# Side-chain substitutions in a nanobody designed against a Salinarimonas DUF6894 protein

## The starting design

The starting design was a nanobody (VHH) modelled against a helical face of a DUF6894 domain-containing protein from Salinarimonas. All structures and outcomes described here were computed predictions, untested by experiment.

Target sequence: MPVYYFHIRSERGVHPDTEGVRLADGEAVRREAIDRALVEMSEGAKHDEDRMRWMFDVRDDADRPVLSFPFADAIPAG

Starting nanobody sequence: EVQLVESGGGLVQAGGSLRLSCAASGFTISGALMTWYRQAPGKEREWVAAIIGDGFTNYADSVKGRFTISRDNSKNTVYLQMNSLKPEDTAVYYCNVLRKISRYNYEKYWGQGTQVTVSS

In silico complex, binder last:
């Protein structure tokens, strides 16, 4: 399975993902982005930090852009 | 050691109901993303429902209005209430956890699954 890197972009800069995760395809990448964004926003709430404006910059192992995922998109409208 | 144990599956007629349980040990579910997936024979595993934080929930379109995910933090257990069951809901149902274990690292585990069979 290909390896993807979920770098976080925030107002403080970029938090690089140096470990990566093996995922089967782009649908799995999008699901992982949703799941991690929810975990990050939940962690932020515990530490009185609003992470709604953070995003994932997902790259493959050749550093090619794969997905740009704002954390707010993990929360359905309504 | 993290473990997830699903239970509550069985055989039920269409239109019926079942309640699945996922008992967690080795971590506290209140801080984790808990997810139900299902897999029918010969099909890819399908995301069904998830719960995190202060009770934020989300559902696949195919189960909205029929399934309800919930949790009991005192029992460290997640539930899936399945109503108005259809033959197409027949699958092995898996519980999954995703949680942050450090600043940069996540941990993911799967249960072994519980069979749900809906007859027409």
């Amino acid at each position: 399975m290909p390896v993807y890197y979920f770098h976080i972009r925030s107002e403080r800069g970029v938090h690089p993902d140096t470990e990566g995760v093996r995922l089967a395809d782009g649908e799995a990448v999008r699901r992982e982005a949703i799941d991690r964004a929810l975990v990050e926003m939940s962690e932020g709430a515990k530490h009185d930090e609003d992470r709604m404006r953070w995003m994932f910059d997902v790259r493959d192992d050749a550093d090619r852009p794969v997905l740009s995922f704002p954390f707010a998109d993990a929360i359905p409208a309504g | 050691e993290v473990q997830l144990v699903e239970s509550g599956g069985g055989l039920v007629q269409a239109g019926g109901s079942l309640r699945l349980s996922c008992a967690a040990s080795g971590f506290t579910i209140s801080g984790a993303l808990m997810t139900w997936y299902r897999q029918a024979p010969g099909k890819e595993r399908e995301w069904v429902a998830a719960i995190i934080g202060d009770g934020f929930t989300n559902y696949a379109d195919s189960v909205k209005g029929r399934f309800t995910i919930s949790r009991d933090n005192s029992k460290n257990t997640v539930y899936l209430q399945m109503n108005s069951l259809k033959p197409e809901d027949t699958a092995v149902y898996y519980c999954n956890v995703l949680r942050k274990i450090s600043r940069y690292n996540y941990e993911k585990y799967w249960g072994q699954g519980t069979q749900v069979t809906v007859s027409s």

Residues are numbered sequentially along each chain, not by an antibody scheme. In CDR3, Leu98 packed on target Asp35, Arg36 and Val39, Lys100 and Tyr106 converged on target Glu40, and Lys108 paired with target Glu32. Leu33 of CDR1 rested on target Asp35. In CDR2, Ile52, Phe56 and Asn58 covered a largely nonpolar patch around target Leu38 and Pro76. From the framework, Trp47 lay against target Arg31, and Glu44 sat near the like-charged target Glu27.

Each mutant was made from, and compared with, the best design so far, termed the current lead.

## Lys100 to Asn

The Lys100 to Asn mutant was predicted to bind far more weakly than the current lead. Lys100 had packed on target Glu40 and Glu43 and formed a salt bridge with Glu40, despite the nearby positive charge of target Arg51. The mutant could not be placed confidently, suggesting that short, neutral asparagine was a poor partner for these glutamates.

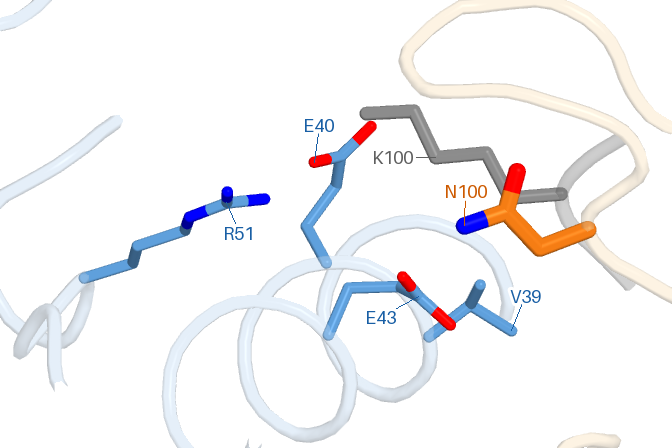
Lys100 to Asn overlaid on the earlier pose near target Glu40, Glu43 and Arg51, with the old side chain gray, the new one orange and target residues blue. In every panel, a dashed line is a polar contact in that particular model; the text follows the consensus of the predictions, so the two can differ.

## Lys108 to Asn

The computed verdict on Lys108 to Asn was much poorer binding. The lysine's salt bridge to target Glu32 required a charge that asparagine lacks, and no reliable pose emerged. This end of CDR3 probably depended on that ionic anchor.

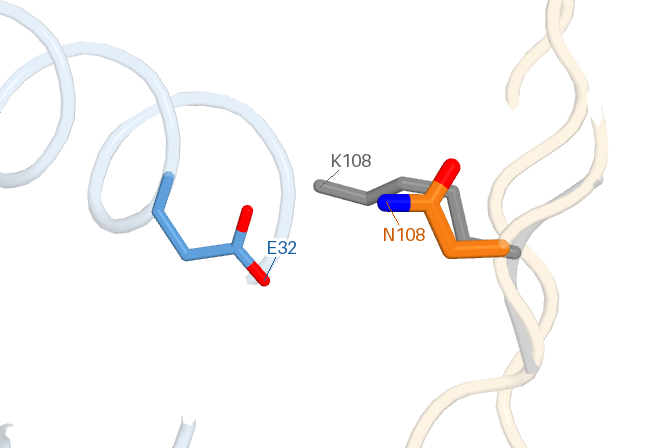
Lys108 to Asn overlaid on the earlier pose near target Glu32.

## Leu98 to Met and Tyr106 to Leu

Predictions placed Leu98 to Met with Tyr106 to Leu far below the current lead. Both original residues had packed on target Arg36 and Val39, and the tyrosine had also hydrogen-bonded to target Glu40. Leucine cannot make that bond, and methionine is more flexible than the leucine it replaced. The mutant's position was uncertain, and the two effects could not be separated.

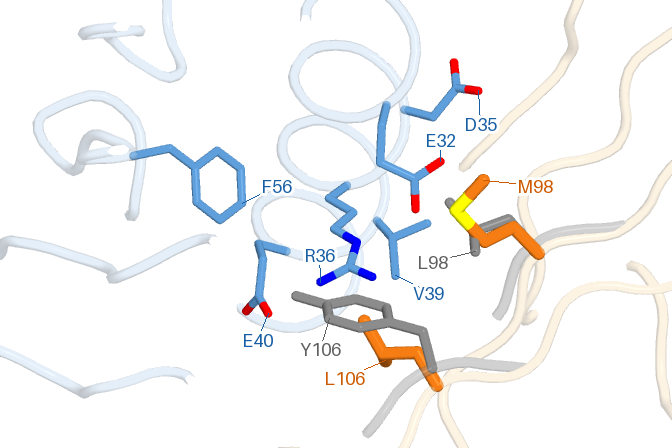
Leu98 to Met and Tyr106 to Leu overlaid on the earlier pose near target Arg36, Val39 and Glu40.

## Leu33 to Gly and Arg99 to Lys

For Leu33 to Gly with Arg99 to Lys, predicted affinity fell steeply. Glycine removed the side chain that had rested on target Asp35, while lysine conserved the charge of a residue that only grazed target Val39. Losing leucine seemed the more disruptive substitution, but neither was tested alone, and the complex was not confidently modelled.

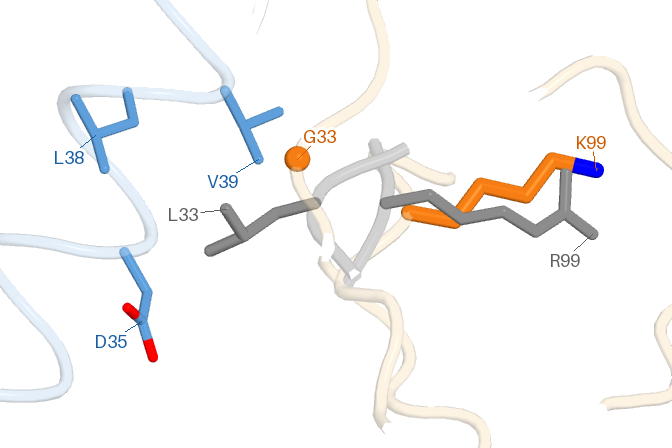
Leu33 to Gly and Arg99 to Lys near target Asp35, Leu38 and Val39.

## Lys108 to Tyr

Modelled binding by the Lys108 to Tyr mutant trailed far behind that of the current lead. Tyrosine offered length and a hydroxyl, but no charge to pair with target Glu32. As with asparagine, no dependable pose resulted, which pointed to charge as the missing property.

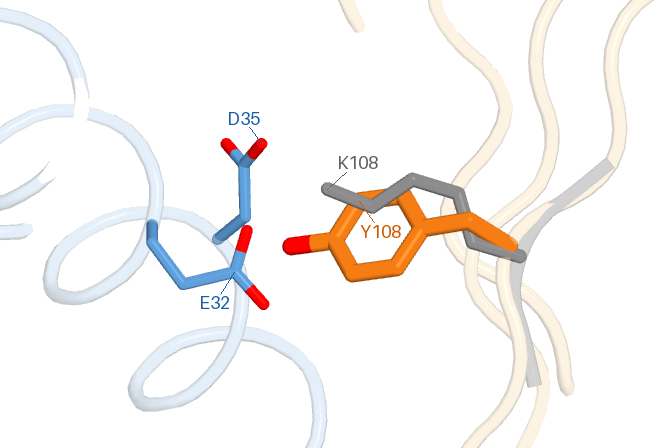
Lys108 to Tyr overlaid on the earlier pose near target Glu32 and Asp35.

## Tyr106 to Met

With the current lead as the baseline, Tyr106 to Met sharply lowered predicted affinity. Methionine lacked both the ring that had lain on target Arg36 and Val39 and the hydroxyl suited to target Glu40, and the pose became uncertain. Hydrophobic bulk alone was apparently insufficient.

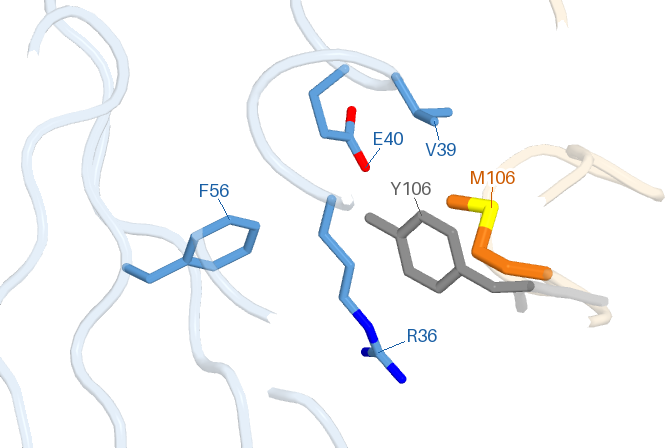
Tyr106 to Met overlaid on the earlier pose near target Arg36, Val39 and Glu40.

## Leu33 to Pro

The Leu33 to Pro mutant was expected to bind more weakly than the current lead, and its placement was unreliable. Proline reaches less far than leucine and constrains the backbone, so it may have lost the packing on target Asp35 or distorted the end of CDR1.

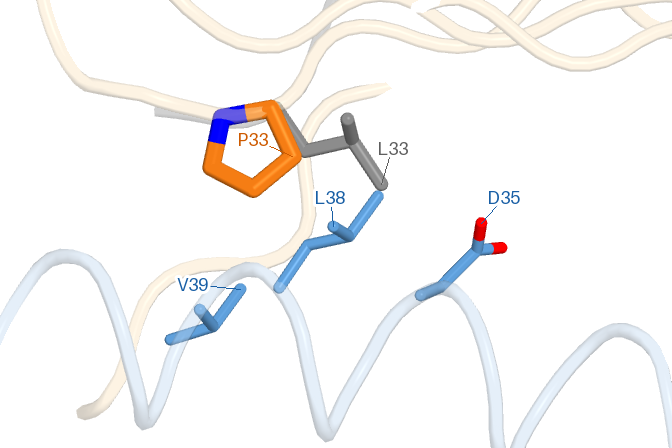
Leu33 to Pro near target Asp35, Leu38 and Val39.

## Gly31 to Asp

The computed verdict on Gly31 to Asp was improved binding. This CDR1 glycine had only brushed target Glu43 and Lys46, whereas aspartate formed a salt bridge with Lys46. The gain plausibly came from adding a complementary charge without sacrificing an existing side chain. The mutant became the current lead.

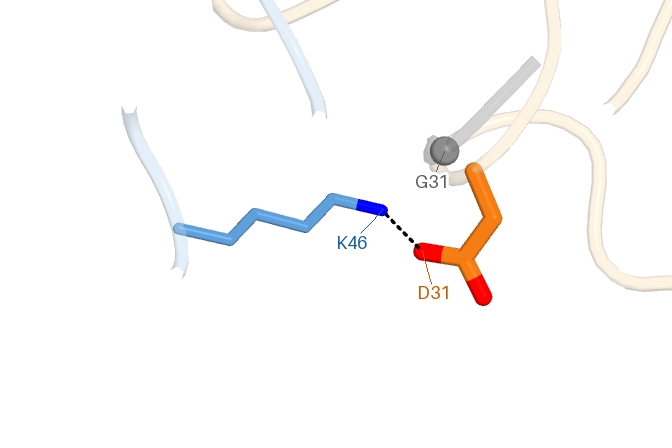
Gly31 to Asp beside target Lys46.

## Thr57 to Lys

Predictions placed Thr57 to Lys about level with the current lead. Neither side chain at this CDR2 position made a consistent contact with the target, so the added charge presumably had no partner. Thr57 was retained.

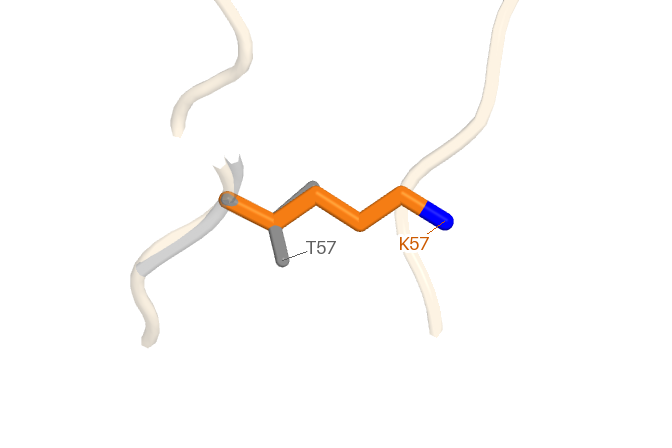
Thr57 to Lys, with no target residue close enough to be drawn.

## Asp31 to Gly and Leu33 to Phe

For Asp31 to Gly with Leu33 to Phe, predicted affinity dropped greatly. The nanobody adopted a different pose: Gly31, without the salt bridge to target Lys46, skimmed target Ile75 and Pro76, and Phe33 packed on target Met41, Ala45 and Ile75 instead of Asp35. Because the starting design had also carried Gly31, the shift probably reflected the bulkier ring.

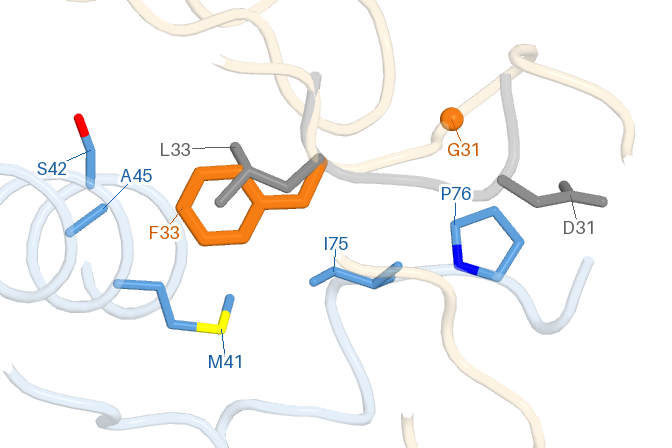
Asp31 to Gly and Leu33 to Phe near target Met41, Ala45, Ile75 and Pro76, with the old binder overlaid on the new pose.

## Lys100 to Arg and Tyr106 to Phe

Modelled binding by the mutant combining Lys100 to Arg and Tyr106 to Phe fell far short of the current lead's, with no trustworthy pose. Both substitutions were conservative, yet both altered partners of target Glu40. Phenylalanine lacked the hydrogen-bonding hydroxyl, and the larger arginine may have fitted poorly near target Arg51. Either could have been responsible.

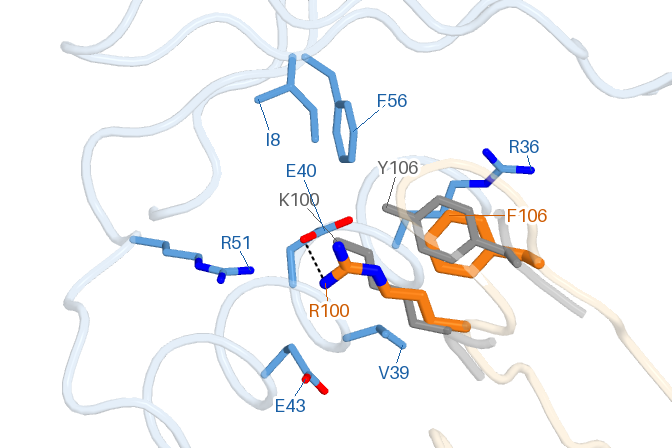
Lys100 to Arg and Tyr106 to Phe near target Arg36, Glu40, Glu43 and Arg51.

## Leu98 to His and Lys100 to Asn

Relative to the current lead, Leu98 to His with Lys100 to Asn greatly reduced predicted affinity and left the pose unresolved. Histidine put a polar ring where leucine had met target Val39, and asparagine removed the salt bridge to target Glu40. Asn100 alone had already been very unfavorable, so little could be learned about His98.

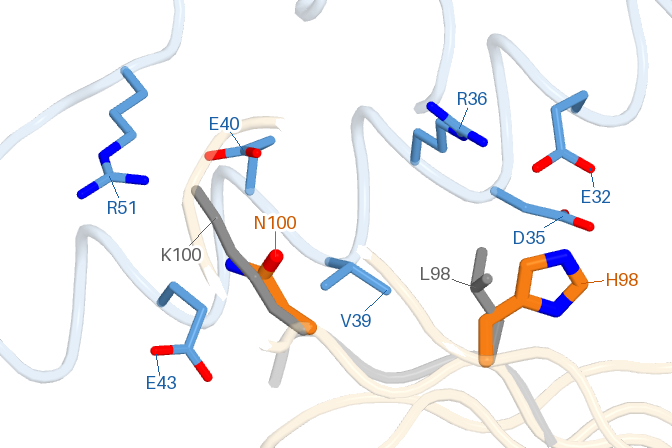
Leu98 to His and Lys100 to Asn overlaid on the earlier pose near target Asp35, Val39 and Glu40.

## Leu33 to Arg

The Leu33 to Arg mutant was predicted to bind much more weakly than the current lead. Arginine might in principle have paired with target Asp35, but no convincing complex was obtained. The site, close to target Leu38 and Val39, seemed to favor leucine's size and nonpolar surface over a complementary charge.

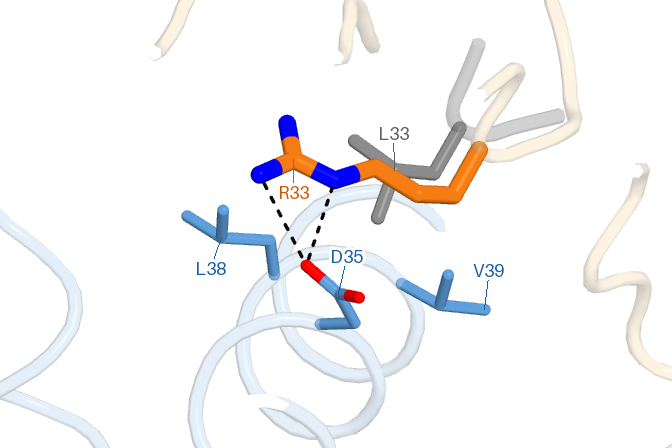
Leu33 to Arg near target Asp35, Leu38 and Val39.

## Leu33 to Phe and Leu98 to Val

The computed verdict on Leu33 to Phe with Leu98 to Val was far worse binding. Both leucines had packed on target Asp35, and enlarging one while shortening the other gave no well-defined pose. Phe33 had appeared in another unfavorable mutant, so the effect of Val98 remained unknown.

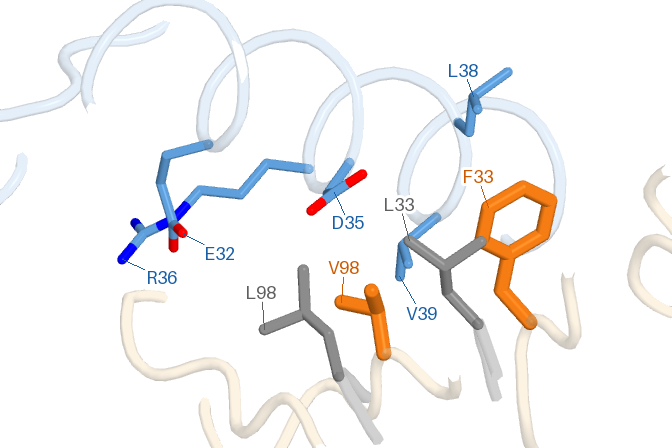
Leu33 to Phe and Leu98 to Val near target Asp35, Arg36, Leu38 and Val39.

## Gly55 to Thr and Asn105 to His

Predictions placed Gly55 to Thr with Asn105 to His above the current lead. Position 55 in CDR2 made no lasting target contact in either form. In CDR3, Asn105 had scarcely reached Glu19 in a target loop, whereas the larger histidine hydrogen-bonded to it. Elsewhere, Lys100 gained a salt bridge with target Glu43, and Tyr106 lost its packing on target Val39. The new polar contacts offered a plausible explanation, although neither substitution was isolated. Both were carried forward.

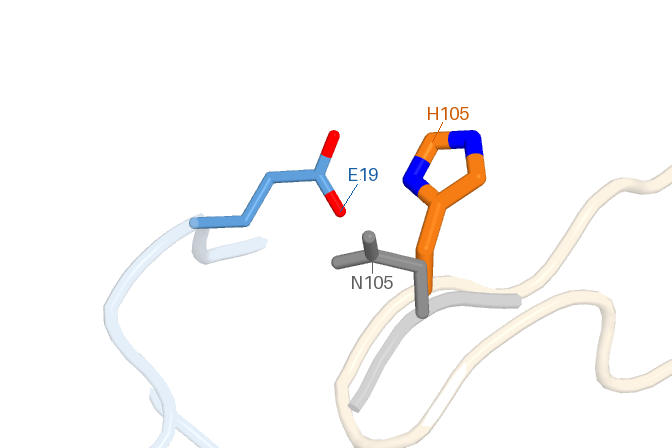
Asn105 to His beside target Glu19.

## Phe56 to Leu

For Phe56 to Leu, predicted affinity fell below that of the current lead. The CDR2 ring had packed on target Leu38, Ile75 and Pro76, while leucine made only glancing contact with Leu38 and Pro76. The smaller side chain apparently could not span this nonpolar patch.

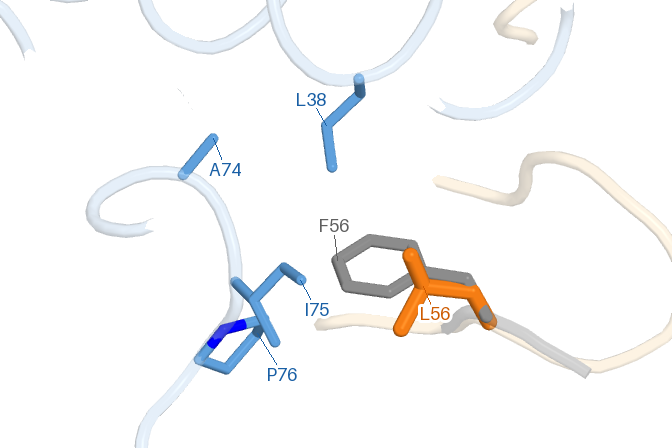
Phe56 to Leu near target Leu38, Ile75 and Pro76.

## Arg103 to Tyr

Modelled binding by the Arg103 to Tyr mutant resembled that of the current lead. The CDR3 arginine had hydrogen-bonded to target His15, and tyrosine made no persistent contact, suggesting that this bond contributed little. Arg103 was kept.

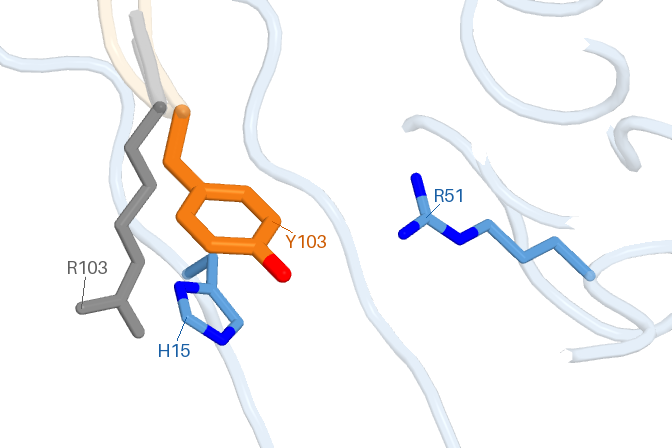
Arg103 to Tyr near target His15 and Arg51.

## Ile52 to Val and Asn58 to Phe

Against the current lead, Ile52 to Val with Asn58 to Phe left predicted affinity about unchanged. Valine kept isoleucine's contact with target Leu38 but lost target Val39 and Ser42. Phe58 packed on target Leu38 and Pro76, where asparagine had barely reached Pro76, but the nanobody's Phe56 lost those same contacts. Packing seemed to have been redistributed rather than increased, and neither substitution was adopted.

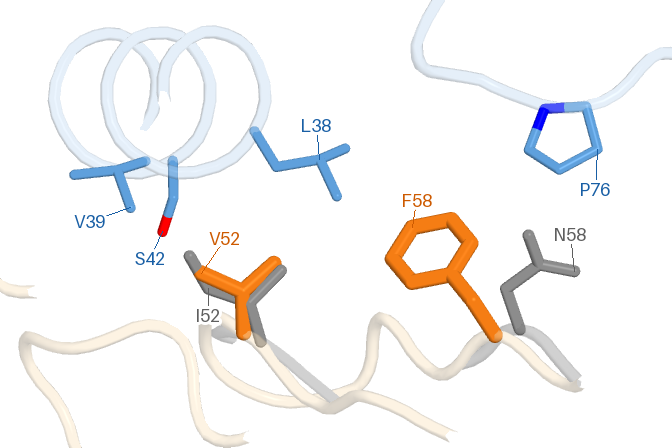
Ile52 to Val and Asn58 to Phe near target Leu38, Val39, Ser42 and Pro76.

## Lys108 to Arg

The Lys108 to Arg mutant was predicted to bind more strongly than the current lead, and replaced it. Lysine had paired with target Glu32, while arginine formed salt bridges with both Glu32 and Asp35. Unlike asparagine and tyrosine, it preserved the charge, and its broad guanidinium group probably let it span acidic residues one helical turn apart.

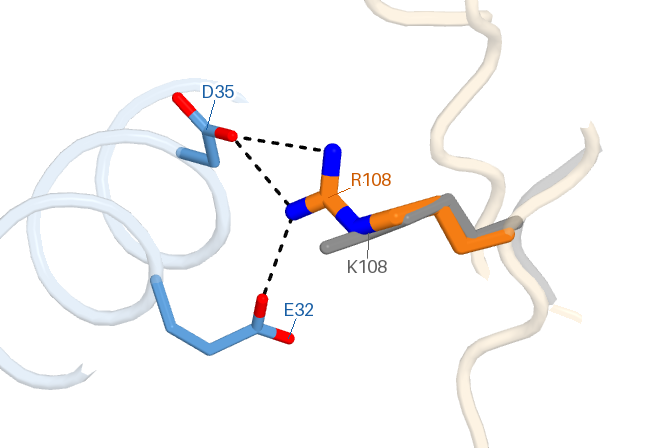
Lys108 to Arg beside target Glu32 and Asp35.

## The final design

The best design carried Gly31 to Asp, Gly55 to Thr, Asn105 to His and Lys108 to Arg. It was predicted to bind far better than the starting design, with a confidently modelled interface in which Tyr104 also packed on and hydrogen-bonded to target His15.

Final nanobody sequence: EVQLVESGGGLVQAGGSLRLSCAASGFTISDALMTWYRQAPGKEREWVAAIIGDTFTNYADSVKGRFTISRDNSKNTVYLQMNSLKPEDTAVYYCNVLRKISRYHYERYWGQGTQVTVSS

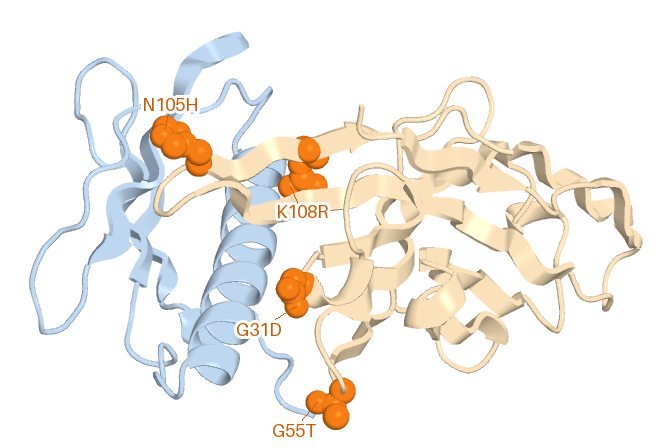
The final complex, with the target pale blue, the nanobody pale orange and side chains that differ from the start as orange spheres.

## What the target wanted from a binder

The predictions favored charges matched to the target helix: arginine at nanobody position 108 for target Glu32 and Asp35, lysine at 100 for target Glu40 and Glu43, and aspartate at 31 for target Lys46. Tyr106 supplied both a ring against target Arg36 and a hydrogen bond to target Glu40. Histidine at 105 extended the interface to target Glu19, although it was tested only alongside Thr55.

Nonpolar contacts appeared to depend on shape, with leucine preferred at 33 and phenylalanine at 56, over target Leu38 and Pro76. Leu98 and Ile52 packed centrally but were changed only in pairs, leaving their requirements less certain. Positions 57 and 103 tolerated the substitutions tried.

The predictions argued against neutral residues at 100 or 108, replacing Tyr106 with a purely nonpolar side chain, shrinking Phe56, or altering Leu33. They favored preserving the central packing while adding complementary polar contacts around it.